The starting design is a 119-residue nanobody set against a largely helical surface of its target, the FAD assembly factor SdhE from Liberibacter. Every structure and binding outcome here is predicted, not measured.

Target sequence: MKKNMNLQCRKIVYRCWRRGTREMDLILGSFVDHFILELSSVELTMLESIIEEDDSNLFKWFTGMEKPPEYLRTPIFKKIYDYYSNNLDRKNMLGSLQ

Starting nanobody: QVQLQESGGGLVQAGGSLRLSCAASERISSLALIGWYRQAPGKEREFVATIISAGHKLYADSVKGRFTISRDNAKNTVYLQMNSLKPEDTAVYYCAAVLRRGASLYFYWGQGTQVTVSS

Computed backbone of the complex, before any changes:
């Protein structure tokens, strides 16, 4: 049963890094690389529902261009959003001003 | 298709208690998530609590310690026990469920039940 828990997490990390755009890789992939071992079973299940959404929609929601649909307005979504926002602040030193 | 029917809403004084029920047309043990959202007048619908098939629970910060989500698989029903109710808990409470079918996830909403907390 420990293997099944490890496989679930590995599958989630794999899917978060296998998005259709570099931006979505960075949003979801960096989040799970940092947090995957700290997420509760409920948070992992909610995360699975987020990673099923289309990348174009996820990008609009996580960048604040559009609000997510109500069923995704959950603590896990906010955790990803906040982590990305904090990483964006650090990336301003590296980032799109180049 | 999953049909969700909420019940147990009503008028209650601040500090009081109320228990909401959500009966599901599918076995709740087969749902990836089942839980509660609420929508106060003039506000957007917000997450309240959820429970997964393994029994693990998650709550919004605003209700932690006051609300308890639970389930009865035999009755195919999820409950929200609401204690120490405040006027700001006044809202329509919606049951929501996620069904996994293969690689797809399907989201379902109930009709809602009104909870009114008077000061």
């Amino acid at each position: 049963m420990k293997k099944n828990m490890n496989l679930q997490c590995r599958k989630i990390v794999y899917r978060c890094w296998r998005r259709g755009t570099r931006e979505m890789d960075l949003i979801l992939g960096s989040f799970v690389d940092h947090f995957i071992l700290e997420l509760s079973s409920v948070e992992l299940t909610m995360l699975e529902s987020i990673i099923e959404e289309d990348d174009s929609n996820l990008f609009k929601w996580f960048t604040g261009m559009e609000k997510p649909p109500e069923y995704l307005r959950t603590p896990i979504f906010k955790k990803i959003y906040d982590y990305y926002s904090n990483n964006l602040d650090r990336k301003n030193m590296l980032g799109s001003l180049q | 298709q999953v049909q969700l029917q909420e019940s147990g809403g009503g008028l209650v004084q601040a500090g009081g208690s109320l228990r909401l029920s959500c009966a599901a047309s599918e076995r709740i043990s087969s749902l990836a998530l089942i839980g509660w959202y609420r929508q106060a007048p003039g506000k957007e619908r917000e997450f309240v609590a959820t429970i997964i098939s393994a029994g693990h629970k998650l709550y919004a910060d605003s209700v932690k310690g006051r609300f308890t989500i639970s389930r009865d698989n035999a009755k195919n029903t999820v409950y929200l026990q609401m204690n120490s109710l405040k006027p700001e808990d006044t809202a329509v409470y919606y049951c929501a469920a996620v069904l996994r079918r293969g690689a797809s996830l399907y989201f379902y909403w109930g009709q809602g039940t009104q909870v009114t907390v008077s000061s």

Numbering is sequential along each chain. The binder's CDR1 and CDR2 cover target Ser41, Val42, Thr45 and Met46, while CDR3 meets Glu48, Ser49, Glu52 and Tyr71. The framework also takes part: its Tyr37 and Trp109 lie against target Tyr71, and its Glu44 and Arg45 form salt bridges nearby. Each mutant is made from, and compared with, the best design so far, called the incumbent. All substitutions are in the binder.

## His56Asp

His56, in CDR2, rests against target Ser41. The predicted result of His56Asp is a gain in binding over the starting design, and the mutant becomes the incumbent. Aspartate keeps the contact and adds a hydrogen bond to Ser41, a likely source of the gain, since a carboxylate is a good acceptor.

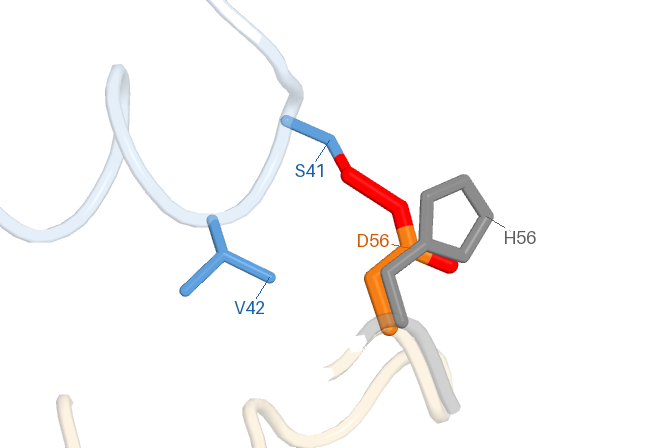
His56Asp beside target Ser41 and Val42, with the old side chain gray, the new one orange and target residues blue. The close-ups each come from a single predicted structure, whose polar contacts are dashed; the text counts only contacts that most of the models share.

## Leu33Arg

Leu33, in CDR1, lies against target Thr45 and Met46. Modelled binding after Leu33Arg falls far below the incumbent's. No reliable pose emerges, but a long, charged side chain is plausibly ill suited to this largely nonpolar patch.

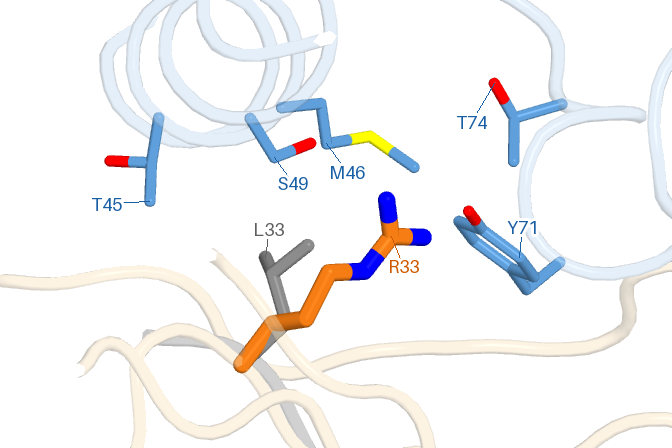
Leu33Arg laid onto the earlier design's pose, near target Thr45, Met46 and Ser49.

## Ile52Leu/Asp56Ser/Arg100Tyr

In CDR2, Ile52 touches target Ser41, Val42 and Thr45, and Asp56 hydrogen-bonds to Ser41. Arg100, in CDR3, only grazes target Glu48 and Glu52. When Ile52Leu/Asp56Ser/Arg100Tyr is introduced, the predicted complex is far weaker. The mutant cannot be placed with confidence, and the loss cannot be assigned to any one substitution.

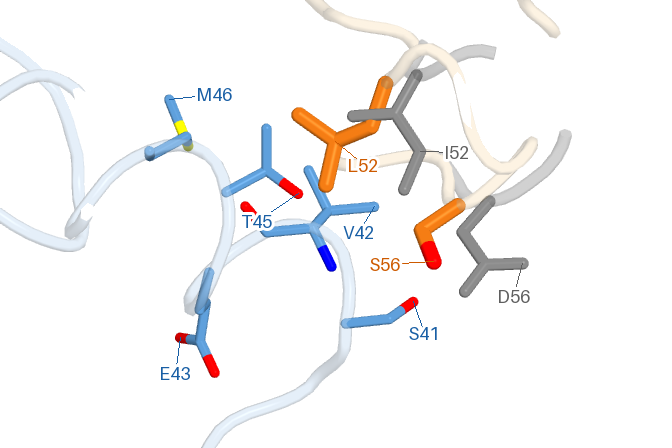
Ile52Leu/Asp56Ser laid onto the earlier design's pose, near target Ser41, Val42 and Thr45.

## Leu33Val

Leu33Val shortens the side chain that meets target Thr45 and Met46. With the incumbent as the baseline, it sharply lowers predicted affinity. The resulting geometry is uncertain. Valine may be too short to fill the space, which suggests that nonpolar character alone is insufficient here.

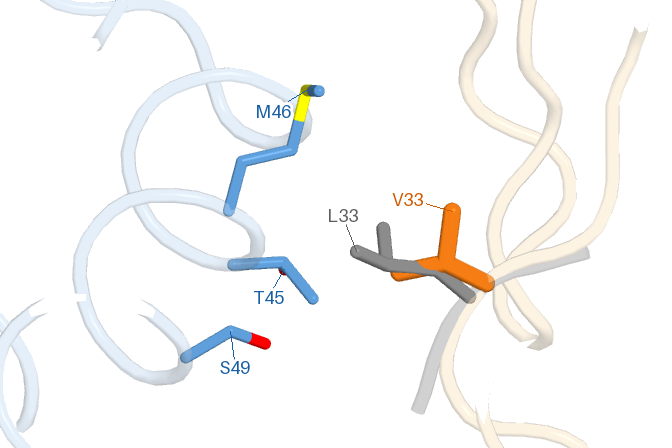
Leu33Val with target Thr45, Met46 and Ser49.

## Ser104Arg

Ser104, in CDR3, has no lasting contact with the target. For Ser104Arg, the computed result is near parity in binding, and the incumbent stays. Arginine finds no steady partner either, so its charge probably goes unused despite the acidic target residues facing this loop.

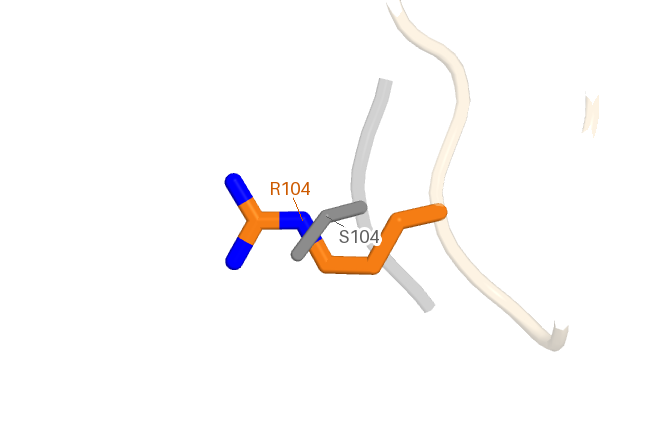
Ser104Arg, with no target residue close enough to be drawn.

## Ile52Leu

Ile52Leu, now alone, alters the CDR2 side chain lying across target Ser41, Val42 and Thr45. In the model, binding moves downward relative to the incumbent. Leucine touches the same residues, so the contacts do not explain the loss. Isoleucine, which branches closer to the backbone, may fit the helix surface more snugly.

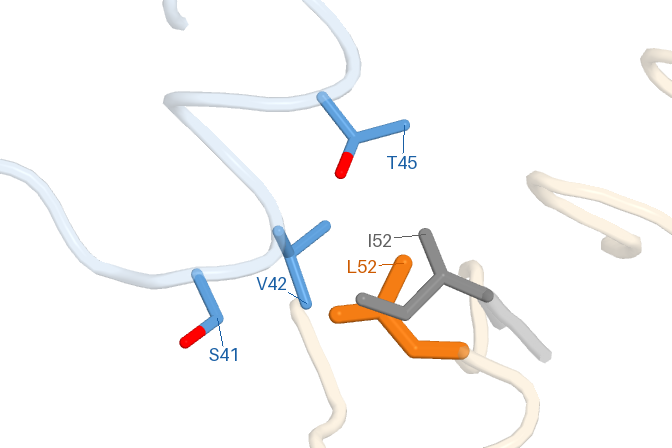
Ile52Leu with target Ser41, Val42 and Thr45.

## Phe107His

Phe107, in CDR3, leans on target Tyr71. When Phe107His is introduced, the predicted complex is much tighter, and this mutant becomes the incumbent. Histidine also lies against Tyr71, and no new contact accounts for so large a gain. A smaller, more polar ring may better suit a site near target Ser49 and Glu53.

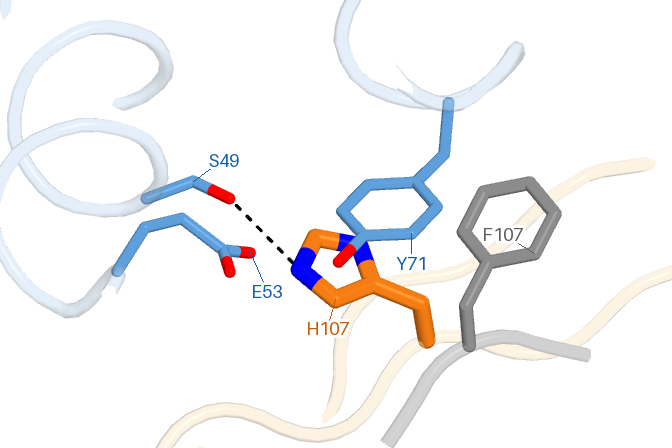
Phe107His with target Ser49, Glu53 and Tyr71.

## Leu33Ile

Leu33Ile exchanges the leucine over target Thr45 and Met46 for its isomer. The substitution keeps predicted affinity about at the incumbent's level and is not retained. Isoleucine holds the same partners, although binder Phe47 and Leu58 lose touch with Met46. Set beside valine, it suggests that size matters more than branching at this position.

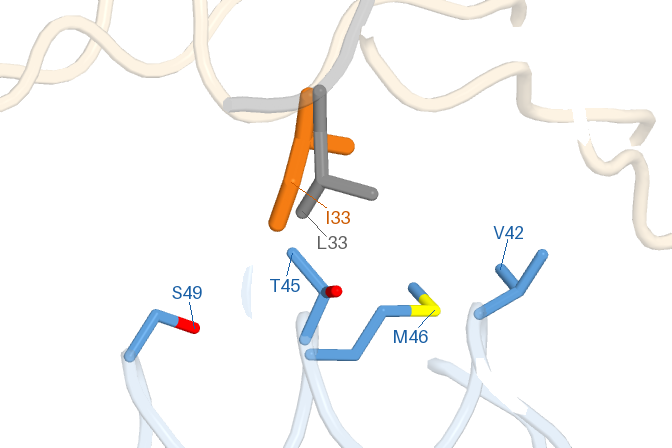
Leu33Ile with target Val42, Thr45, Met46 and Ser49.

## Ala54Asp

Ala54, in CDR2, makes no consistent contact with the target. Predicted binding for Ala54Asp shows a gain over the incumbent, and the substitution is carried forward. Asp54 itself only brushes target Ser41. Binder Asp56, however, trades its earlier hydrogen bond for bonds to the backbone of Ser41 and Val42, and settles against Val42. The benefit may therefore be indirect, arising from a better seated loop.

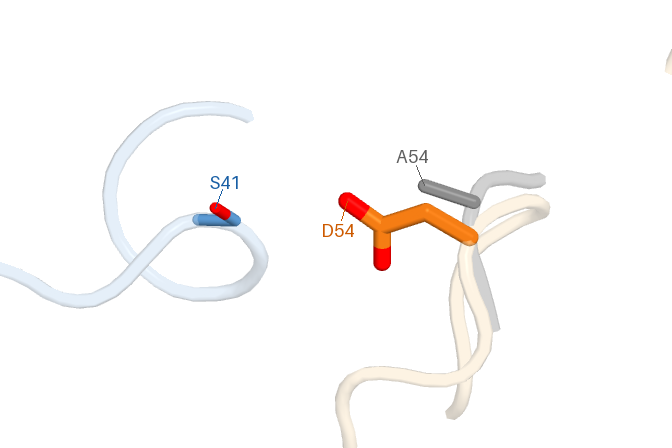
Ala54Asp beside target Ser41.

## Leu33Tyr/Leu58Val/Leu105Val

Leu33 touches target Thr45 and Met46; Leu58, in CDR2, meets Val42, Glu43, Met46 and Pro75; and Leu105, in CDR3, meets Ser49 and Glu52. Modelled binding rises after Leu33Tyr/Leu58Val/Leu105Val, and all three substitutions pass into the incumbent.

Tyr33 keeps leucine's partners and extends to Ser49, Val58 retains only Val42 and Pro75, and Val105 holds its predecessor's contacts. Binder Arg100 now lies against target Glu48 and gains a salt bridge to Glu52, while framework Phe47 and Trp109 release Met46 and Glu70, respectively. Wider coverage of the helix and better charge pairing may both help, but no substitution can be credited alone.

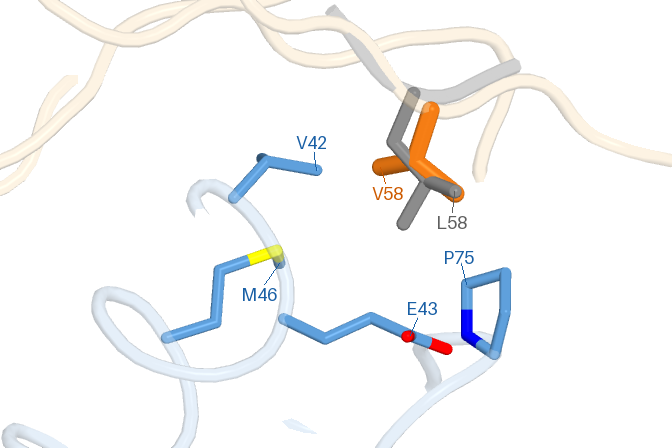
Leu58Val with target Val42, Glu43, Met46 and Pro75.

## Arg100Leu

In the incumbent, Arg100 forms salt bridges with target Glu48 and Glu52. With Arg100Leu, the complex is predicted to be far weaker. No dependable pose is obtained, but leucine cannot pair with carboxylates, and the loss of charge complementarity is the likely cause.

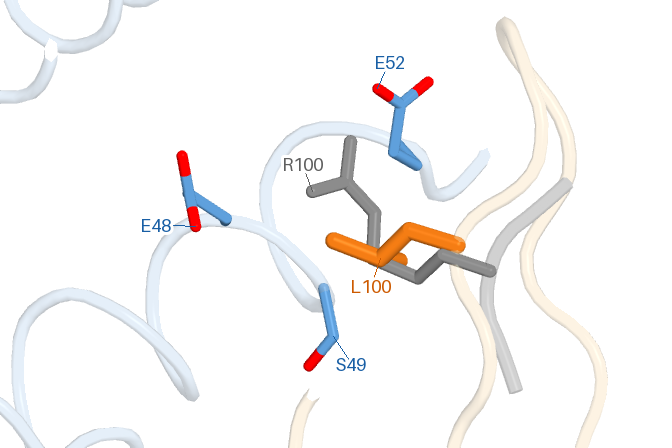
Arg100Leu with target Glu48, Ser49 and Glu52.

## Tyr33Leu/Ile52Ala/Ser104Arg

Tyr33 spans target Thr45, Met46 and Ser49, Ile52 covers Ser41, Val42 and Thr45, and binder Ser104 has no regular partner. Against the incumbent, Tyr33Leu/Ile52Ala/Ser104Arg lowers computed affinity. Leu33 gains Val42 but loses Ser49, Ala52 scarcely reaches Ser41 and Val42, and Arg104 merely skims Glu52. Neighbouring contacts also rearrange. Thinner packing along the helix is a reasonable explanation, though the individual effects are not separated.

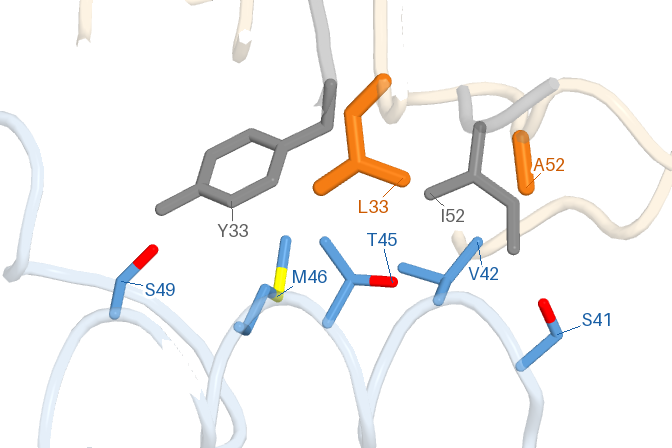
Tyr33Leu/Ile52Ala with target Ser41, Val42, Thr45, Met46 and Ser49.

## Asp54Pro

In the current incumbent, Asp54 hydrogen-bonds to target Ser41. The predicted result of Asp54Pro is a loss of binding. Proline makes no stable contact, and binder Asp56 loses its hydrogen bonds to the target backbone along with its packing against Val42. Removing the carboxylate, constraining the backbone, or both may unseat the loop.

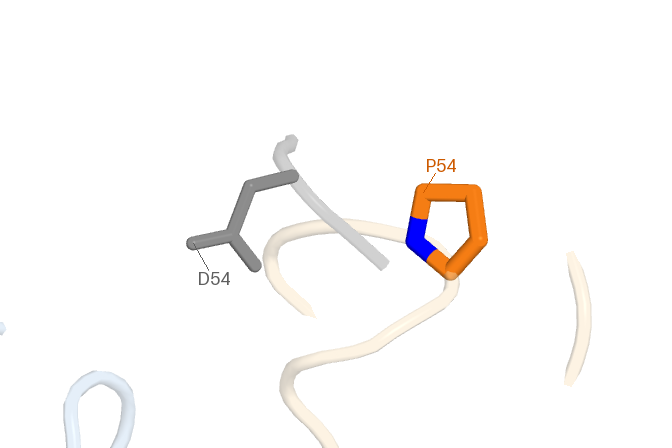
Asp54Pro, with the old binder laid onto the new pose and no target residue near enough to be drawn.

## Tyr33Trp/Thr50Ile/His107Leu

Tyr33 lies over target Thr45, Met46 and Ser49, Thr50 of CDR2 touches Met46, and binder His107 meets Tyr71. In the model, binding after Tyr33Trp/Thr50Ile/His107Leu drops below the incumbent's. Trp33 keeps Met46, leaves Thr45, reaches Tyr71 and hydrogen-bonds to Ser49, while Ile50 and Leu107 keep their predecessors' partners. Among other shifts, binder Val105 loses Ser49 and Trp109 loses Tyr71. The bulky indole may displace its neighbours, or the polar histidine may be missed; the causes remain entangled.

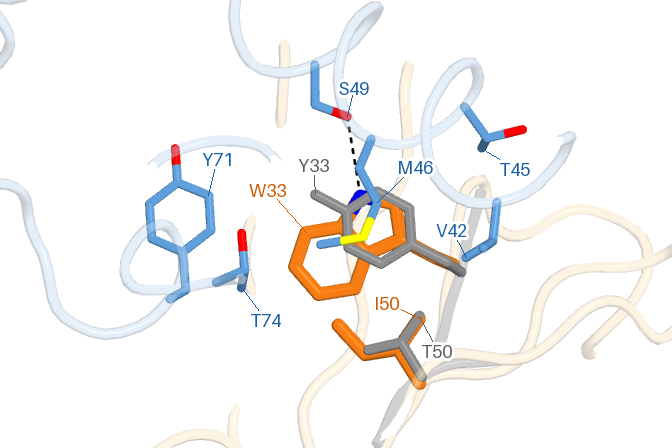
Tyr33Trp/Thr50Ile with target residues including Thr45, Met46, Ser49 and Tyr71.

## Ile52Trp

Ile52 sits against target Ser41, Val42 and Thr45. When Ile52Trp is introduced, the modelled complex is much weaker than the incumbent's. The binder has no well-defined placement, probably because the indole is too large for the space between CDR2 and the helix.

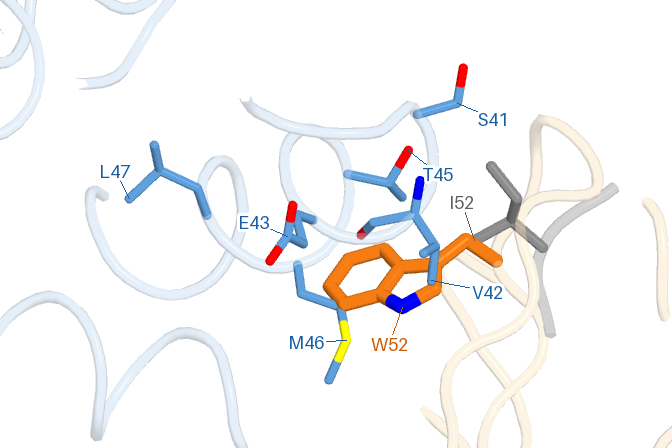
Ile52Trp laid onto the earlier design's pose, near target Ser41, Val42, Thr45 and Met46.

## Val58Ala

Val58 touches target Val42 and Pro75. Val58Ala leaves expected affinity near baseline, and the incumbent stays. Alanine keeps Val42 and gives up Pro75, while binder Asp56 rearranges its bonding to Ser41 and Tyr33 loses Ser49. Bulk at position 58 appears to contribute little.

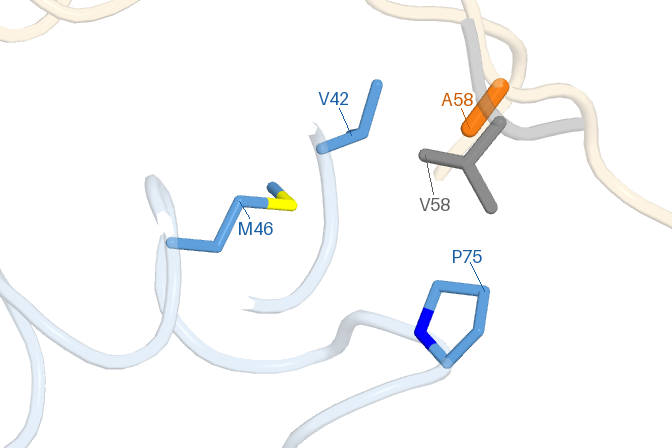
Val58Ala with target Val42, Met46 and Pro75.

## Ile52Leu/Asp54Ile/Arg100Ser

Ile52 covers target Ser41, Val42 and Thr45, Asp54 hydrogen-bonds to Ser41, and Arg100 pairs with Glu48 and Glu52. For Ile52Leu/Asp54Ile/Arg100Ser, the prediction is a large loss of binding relative to the incumbent. Leu52 keeps only Val42 and Thr45, neither Ile54 nor Ser100 holds a steady contact, and binder Asp56 loses its bonds to the target backbone. Weakening the polar anchors of CDR2 and CDR3 together probably adds to the cost of leucine seen earlier.

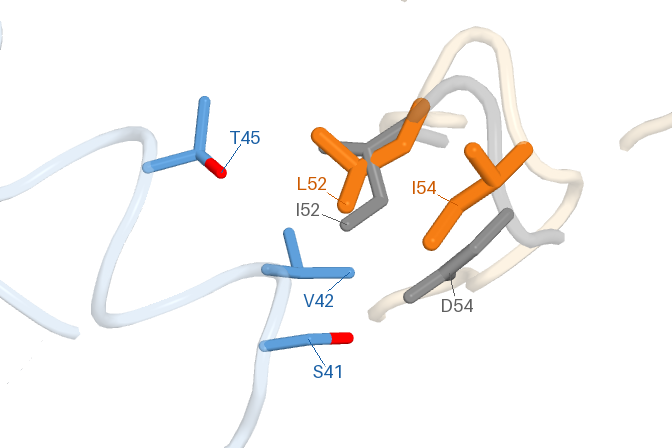
Ile52Leu/Asp54Ile with target Ser41, Val42 and Thr45.

## What SdhE wants from a binder

The best design of the series carries Leu33Tyr/Ala54Asp/His56Asp/Leu58Val/Leu105Val/Phe107His. It is predicted to bind far better than the starting design, with a confidently modelled interface.

Final nanobody: QVQLQESGGGLVQAGGSLRLSCAASERISSLAYIGWYRQAPGKEREFVATIISDGDKVYADSVKGRFTISRDNAKNTVYLQMNSLKPEDTAVYYCAAVLRRGASVYHYWGQGTQVTVSS

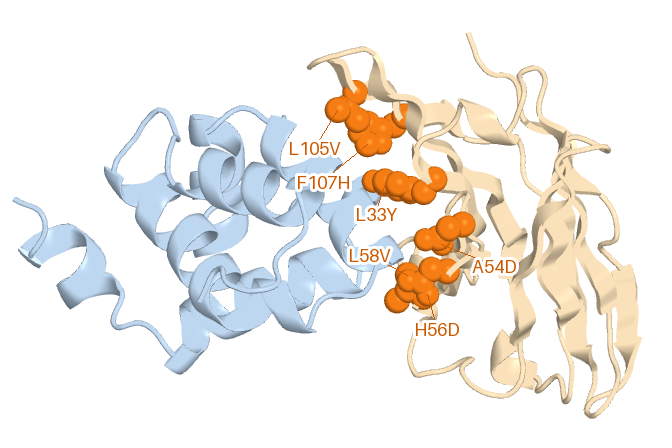
The whole final complex, with the target pale blue, the binder pale orange and side chains that differ from the start as orange spheres.

The predictions favor close packing on the target helix, flanked by polar anchors. In the binder, position 52 does best with isoleucine against target Ser41, Val42 and Thr45. Position 33 appears to need an uncharged side chain at least as large as leucine over Thr45 and Met46, with tyrosine present in the best combination.

On one flank, aspartates at binder positions 54 and 56 supply hydrogen bonds around target Ser41 and Val42. On the other, binder Arg100 pairs with Glu48 and Glu52. Against target Tyr71, histidine is strongly preferred to phenylalanine at position 107. Framework Tyr37, Glu44, Arg45, Phe47 and Trp109 engage the target from Lys67 to Pro75, but their importance is untested.

Binder positions 58 and 104 look tolerant of the residues tried. The predictions disfavor arginine or valine at 33, leucine or tryptophan at 52, proline at 54, and loss of the positive charge at 100.